Side-chain preferences of a minibinder against 6-carboxy-5,6,7,8-tetrahydropterin synthase

The target was bacterial 6-carboxy-5,6,7,8-tetrahydropterin synthase, an enzyme of queuosine biosynthesis, and the binder was a helical miniprotein of 63 residues.

Target sequence: MYELTVRSHFDAAHFLKNYQGKCAHIHGHTWQVEVKIRGNNLDETGMLVDFSLVKKNLRAIAGQLDHSLLNDLAFFKDINPTAENISKIIFYKMEESLKEYPVSVNSVTVWESPGAAATFIKDEEEGGE

Starting binder sequence: SLREEIERVLRRMKAAKDRGDFEEQLRLFEEFEALARQGDPHKHFRAFLAYQAGDPDAFKILQ

Structure prediction before any mutation:
Amino acid sequence: MYELTVRSHFDAAHFLKNYQGKCAHIHGHTWQVEVKIRGNNLDETGMLVDFSLVKKNLRAIAGQLDHSLLNDLAFFKDINPTAENISKIIFYKMEESLKEYPVSVNSVTVWESPGAAATFIKDEEEGGE
Amino acid sequence: SLREEIERVLRRMKAAKDRGDFEEQLRLFEEFEALARQGDPHKHFRAFLAYQAGDPDAFKILQ
């Protein structure tokens, strides 16, 4: 089993509503993103999948979040733009972008700051197939 | 100038944040976002992040 790691980042602001609908202050972060991809089969050049392709796809996804107030994006109209929700959104977008390759997305990690991150990992219950 | 407009909006956002005026913060951020898309958005958002963090040299980024 091989695992590839690629990283990107985006600059964006957000605010979070509490359980009673009160909004916190608007503030921004440079969000770091890490994607881990797994597979067993190398191609004839010894690659699981081309790093250039994976990086390009991740940059395109991060670019949809970049230079924005995340709360205004359609992704977040009904959910708070937390590191948890951002990581899940990026996970499924990366999964779709790589669906034609014999690989799987293992995890996406999003750092709100150097000391705080959330990781989305799809549930393993179906993985026994 | 664009630099002066961005600096002004960011200072007003800080003032609104300090007095707890969320609605004004939101309006000012939308104004900032529209200004920041002009020229170099990477530079403008970097200045915003630096100013938010209290960097005394944040607005030098706009130079």

The site on the target comprised strand residues Asp11 to Ala13 and His27 to Thr30, loop residues Phe15, Ala24 to Ile26 and Asp66 to Leu69, and the helical residue Asp72. The binder faced it mainly with its second and third helices. All structures and effects on binding described here were computed, not measured. Each trial introduced one substitution into the current lead, initially the starting design, and was judged against that lead.

(1) Phe45Trp enlarged an aromatic residue on the binder's third helix that had packed against target His67. The variant far outperformed the starting design in silico and became the current lead. The tryptophan retained His67 and also reached target Asp11, Ala12, Ala13 and Ser68, suggesting that the larger indole bridged strand and loop where phenylalanine fell short. Elsewhere, binder Glu33 gained a hydrogen bond to the backbone of target Leu69, while binder Pro41 lost its packing on target His67 and binder His42 its hydrogen bond to that residue.

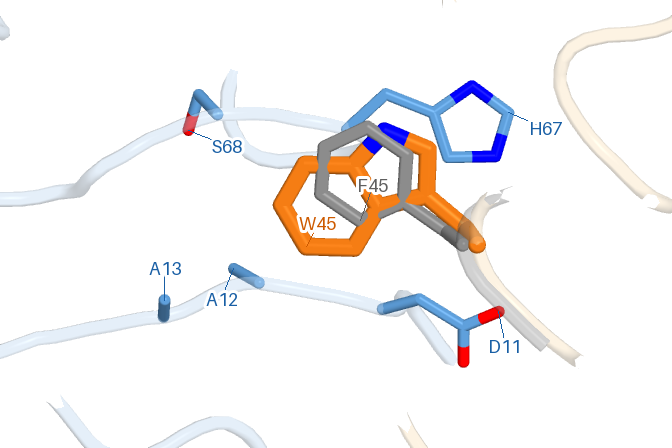
Phe45Trp beside target Asp11, Ala12, Ala13, His67 and Ser68, with the old side chain in gray, the new one in orange and target residues in blue. Dashes in these pictures mark polar contacts in a single prediction; the text counts only contacts that most of the models share.

(2) Gln52Phe replaced a third-helix glutamine that lay against target His27 and Gly28 and hydrogen-bonded to the Gly28 backbone. The calculation disfavored the change. The phenylalanine made no lasting contact with the target, although binder Phe48 picked up target Ala13. An exposed strand backbone offers polar partners, which a phenyl ring was presumably ill equipped to use.

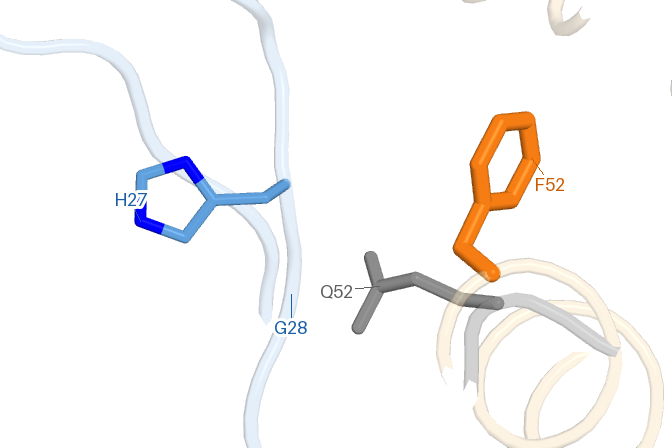
Gln52Phe with target His27 and Gly28.

(3) Binder His42, on the third helix, still packed against target His67 when His42Asn exchanged its ring for a short amide. This variant scored far below the current lead. No reliable binding mode emerged, so the cause could only be inferred: asparagine may have offered too little surface to replace the contact between the histidines.

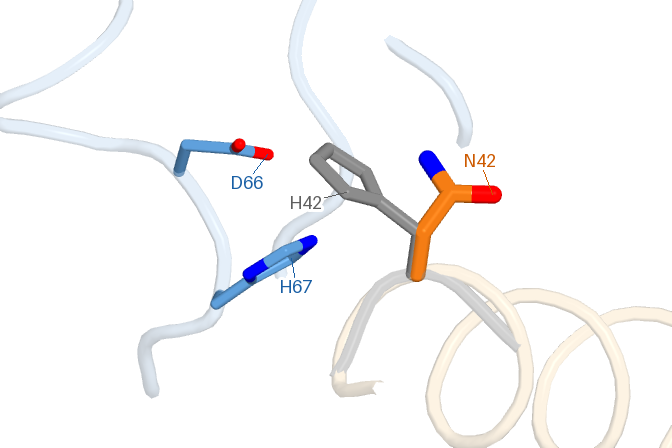
His42Asn, overlaid on the earlier design's pose, with target Asp66 and His67.

(4) Gln52Met put a flexible, nonpolar side chain of similar length in place of the glutamine bound to target His27 and Gly28. The predicted effect was negative. Methionine found no stable contact, binder Phe48 traded target Gly28 for Ala13, and binder Glu33 lost its bond to the target Leu69 backbone. Together with the phenylalanine result, this suggested that the position depended on the amide's hydrogen bond more than on bulk or reach.

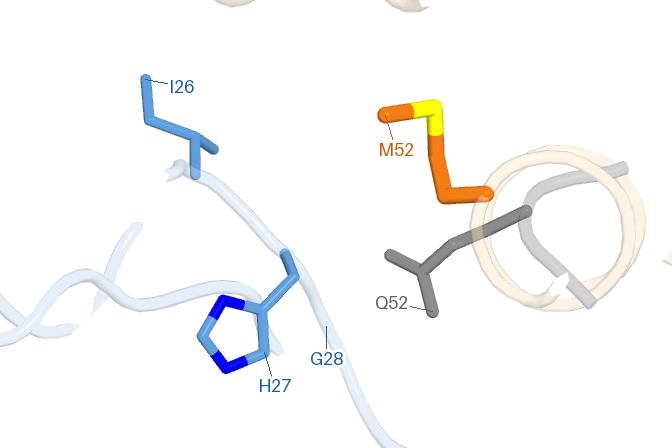
Gln52Met near target Ile26, His27 and Gly28.

(5) Leu26Ala shortened a leucine on the binder's second helix that rested on target Ile26. It was predicted to diminish binding sharply, and the complex could not be modelled with confidence. A methyl group probably left the hydrophobic isoleucine poorly covered.

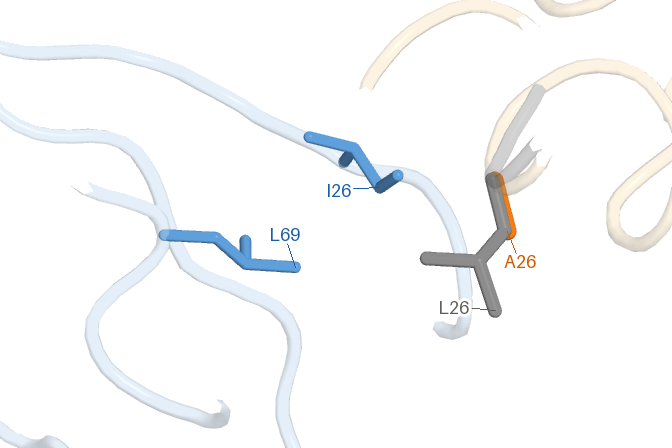
Leu26Ala, superimposed on the earlier design's pose, with target Ile26 and Leu69.

(6) Leu26Asp placed a carboxylate where the same binder leucine met target Ile26. The variant underperformed by a wide margin in silico and likewise lacked a dependable pose. Aspartate branches much as leucine does, but stripping water from its charge against a nonpolar surface would be costly.

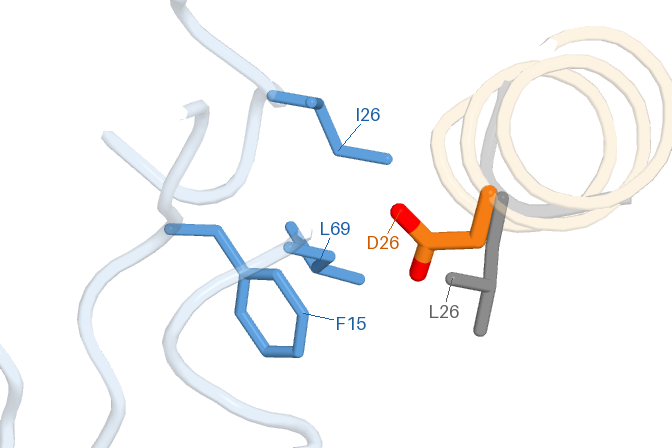
Leu26Asp, placed on the earlier design's pose, with target Phe15, Ile26 and Leu69.

(7) Binder Gln25, on the second helix, packed against target His25 and hydrogen-bonded to the backbone of target Ile26. Gln25Leu, which removed its amide, was strongly disfavored by the calculation. The binder's placement became uncertain, plausibly because leucine could not supply the backbone bond that helped to position the helix on this loop.

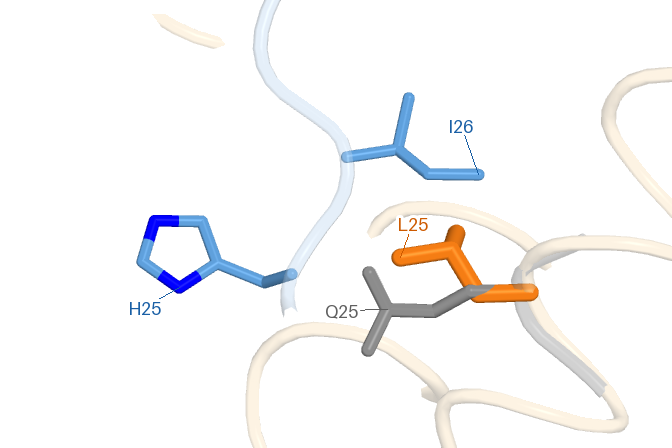
Gln25Leu, overlaid on the earlier design's pose, with target His25 and Ile26.

(8) Phe29Thr altered a second-helix residue whose ring touched target Ala13, Ile26 and Leu69. The predicted effect was strongly negative, and no trustworthy complex was obtained. The ring had joined nonpolar residues from separate segments of the target, a span that the small, partly polar threonine was unlikely to cover.

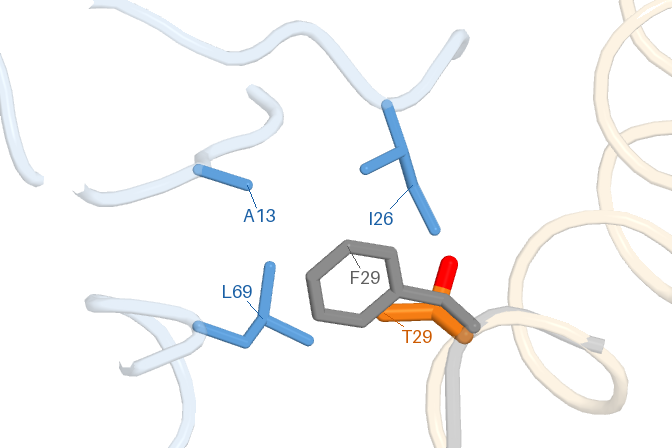
Phe29Thr, superimposed on the earlier design's pose, with target Ala13, Ile26 and Leu69.

(9) Leu26Met kept a hydrophobic side chain at the binder's contact with target Ile26 but removed its branch. Conservative as it was, the substitution scored far below the current lead and gave no well-defined pose. Hydrophobicity alone therefore seemed insufficient, and the compact shape of leucine may have mattered as well.

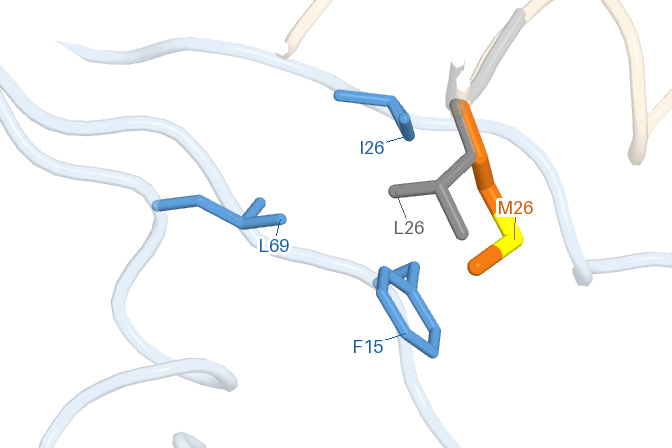
Leu26Met, placed on the earlier design's pose, with target Phe15, Ile26 and Leu69.

(10) Glu33Gln neutralized a second-helix glutamate that hydrogen-bonded to the backbone of target Leu69 but also lay close to the negatively charged target Asp72. It was predicted to boost binding and was carried forward with Trp45. The glutamine only grazed target His67, Ser68 and Leu69, and binder Phe22 lost contact with target Ala24. Since the design improved despite giving up a hydrogen bond, relief of charge repulsion was the likeliest explanation.

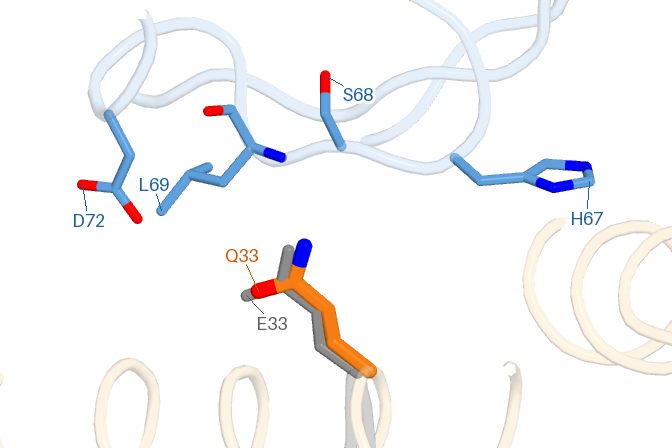
Glu33Gln with target His67, Ser68, Leu69 and Asp72.

(11) Binder Glu30, a helical turn away, also sat near target Asp72, and Glu30Tyr replaced it with an uncharged aromatic residue. The calculation favored this variant, which became the current lead. The tyrosine packed against target Leu69 and Asp72 and hydrogen-bonded to the aspartate, while binder Gln33 gained a bond to the backbone of target His67. The benefit could have come from removing the charge, from the new contacts or from both.

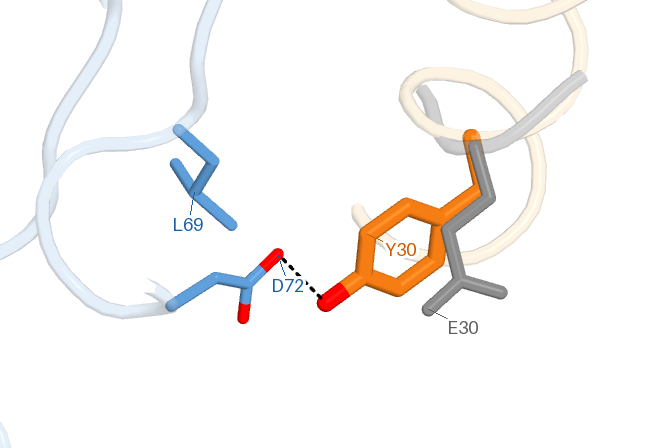
Glu30Tyr with target Leu69 and Asp72.

(12) Lys17Gly removed a side chain on the binder's first helix that leaned on target His25. Predicted binding was essentially unchanged, and the lysine was kept. Glycine made only marginal contact with the histidine, and binder Gln25 also ceased to pack against it, implying that coverage of target His25 contributed little.

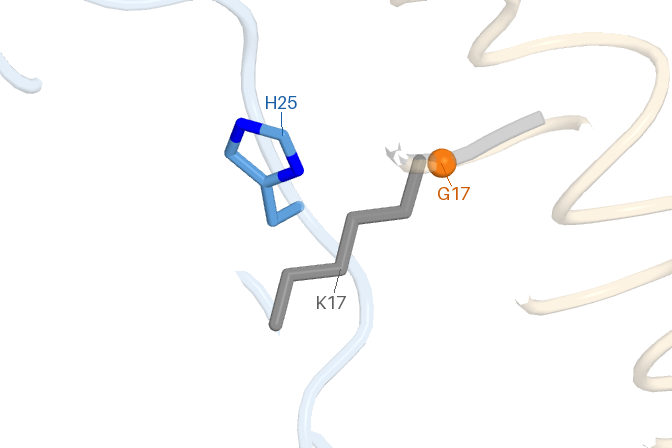
Lys17Gly with target His25.

(13) Leu26Phe introduced a larger, flat side chain where the binder's leucine contacted target Ile26. The variant greatly underperformed the current lead in silico. The new ring packed against target Phe15 and Ile26, but binder Phe22 lost both of those contacts and binder Gln25 lost its packing on target His25. The ring thus appeared to displace its neighbor, consistent with a space that fitted leucine better than any replacement tried.

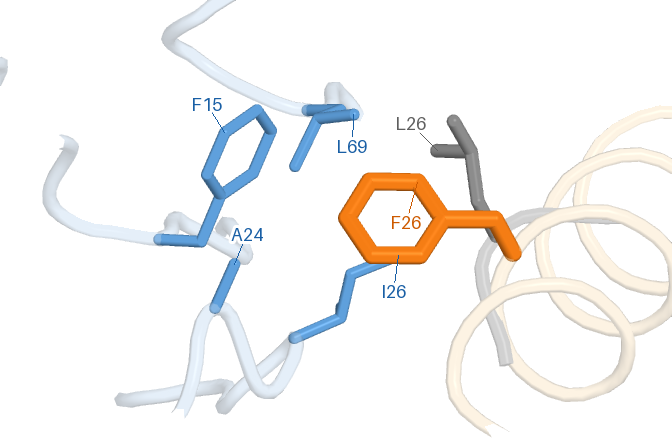
Leu26Phe with target Phe15, Ala24, Ile26 and Leu69.

(14) Binder Phe48, on the third helix, lay over target Gly28, and Phe48Lys exchanged its ring for a flexible, charged chain. The substitution was predicted to diminish binding. Lysine scarcely reached the glycine. Having no side chain, glycine leaves a flat patch of backbone exposed, which an aromatic face probably covered more effectively.

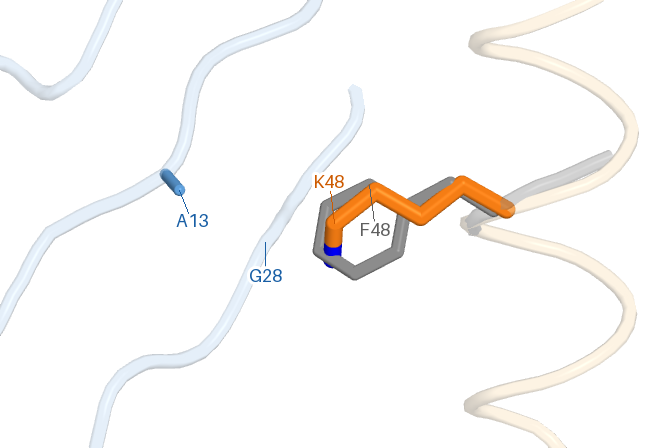
Phe48Lys with target Ala13 and Gly28.

(15) Tyr30Phe removed only the hydroxyl from the binder tyrosine that packed against target Leu69 and Asp72 and hydrogen-bonded to the latter. The variant scored far below the current lead, with no convincing docked arrangement. A wholly nonpolar ring may have crowded the aspartate without offering it a polar partner.

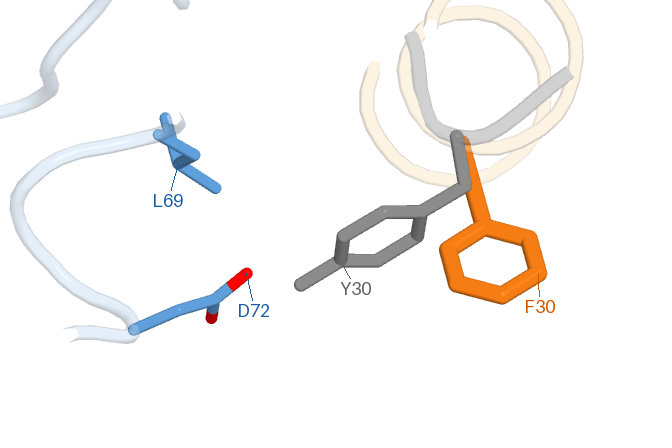
Tyr30Phe, overlaid on the earlier design's pose, with target Leu69 and Asp72.

(16) Tyr30Asn substituted a small, neutral amide for the same tyrosine, which bridged target Leu69 and Asp72. The predicted effect was about neutral, and tyrosine was retained. Asparagine merely brushed Asp72, so neither the ring nor its hydrogen bond appeared essential. An uncharged polar residue seemed to be what suited the position, although the contacts did not fully explain the size of the penalty for phenylalanine.

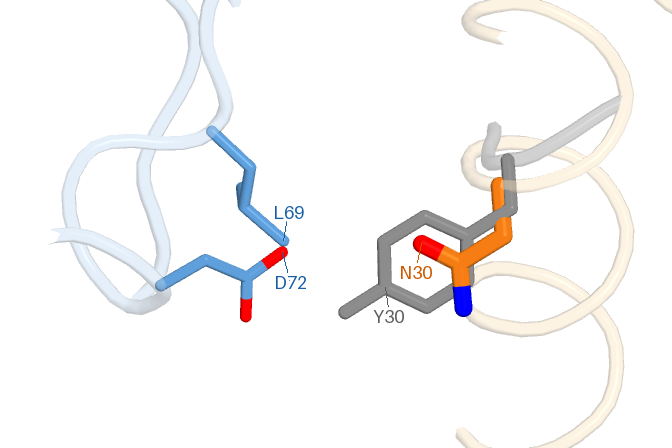
Tyr30Asn with target Leu69 and Asp72.

The best design overall was Glu30Tyr+Glu33Gln+Phe45Trp, which far outperformed the starting binder in silico and had a confidently modelled interface.

Final binder sequence: SLREEIERVLRRMKAAKDRGDFEEQLRLFYEFQALARQGDPHKHWRAFLAYQAGDPDAFKILQ

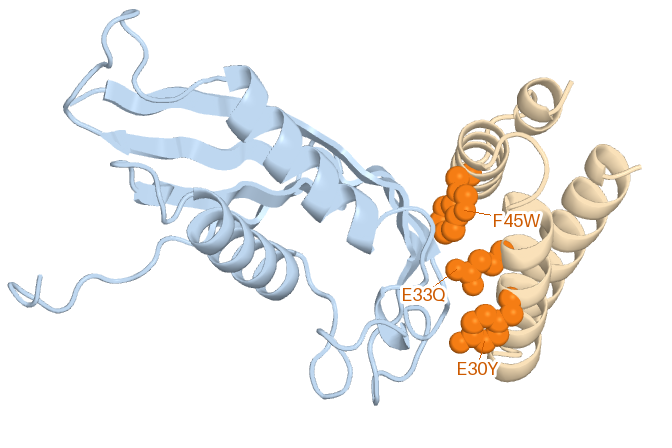
The final complex, with the target in pale blue, the binder in pale orange and the side chains that differ from the start as orange spheres.

Overall, the predictions favored a closely fitted hydrophobic center. Binder Trp45 spanned target Asp11 to Ala13 and His67, binder Phe29 joined target Ala13, Ile26 and Leu69, and binder Leu26 matched target Ile26 better than smaller, charged, unbranched or aromatic alternatives. Rings were also preferred at binder His42, against target His67, and at binder Phe48, over target Gly28. Binder Phe22 and Leu49 added packing but were not varied, whereas binder Lys17 appeared dispensable.

Around this center, the calculations favored neutral polar side chains: glutamines at binder positions 25 and 52 to bond with the backbone of target Ile26 and Gly28, glutamine at position 33, and tyrosine or asparagine at position 30. They argued against acidic residues near target Asp72, purely nonpolar side chains at binder positions 25, 30 and 52, a small residue at position 29, and replacement of binder Leu26.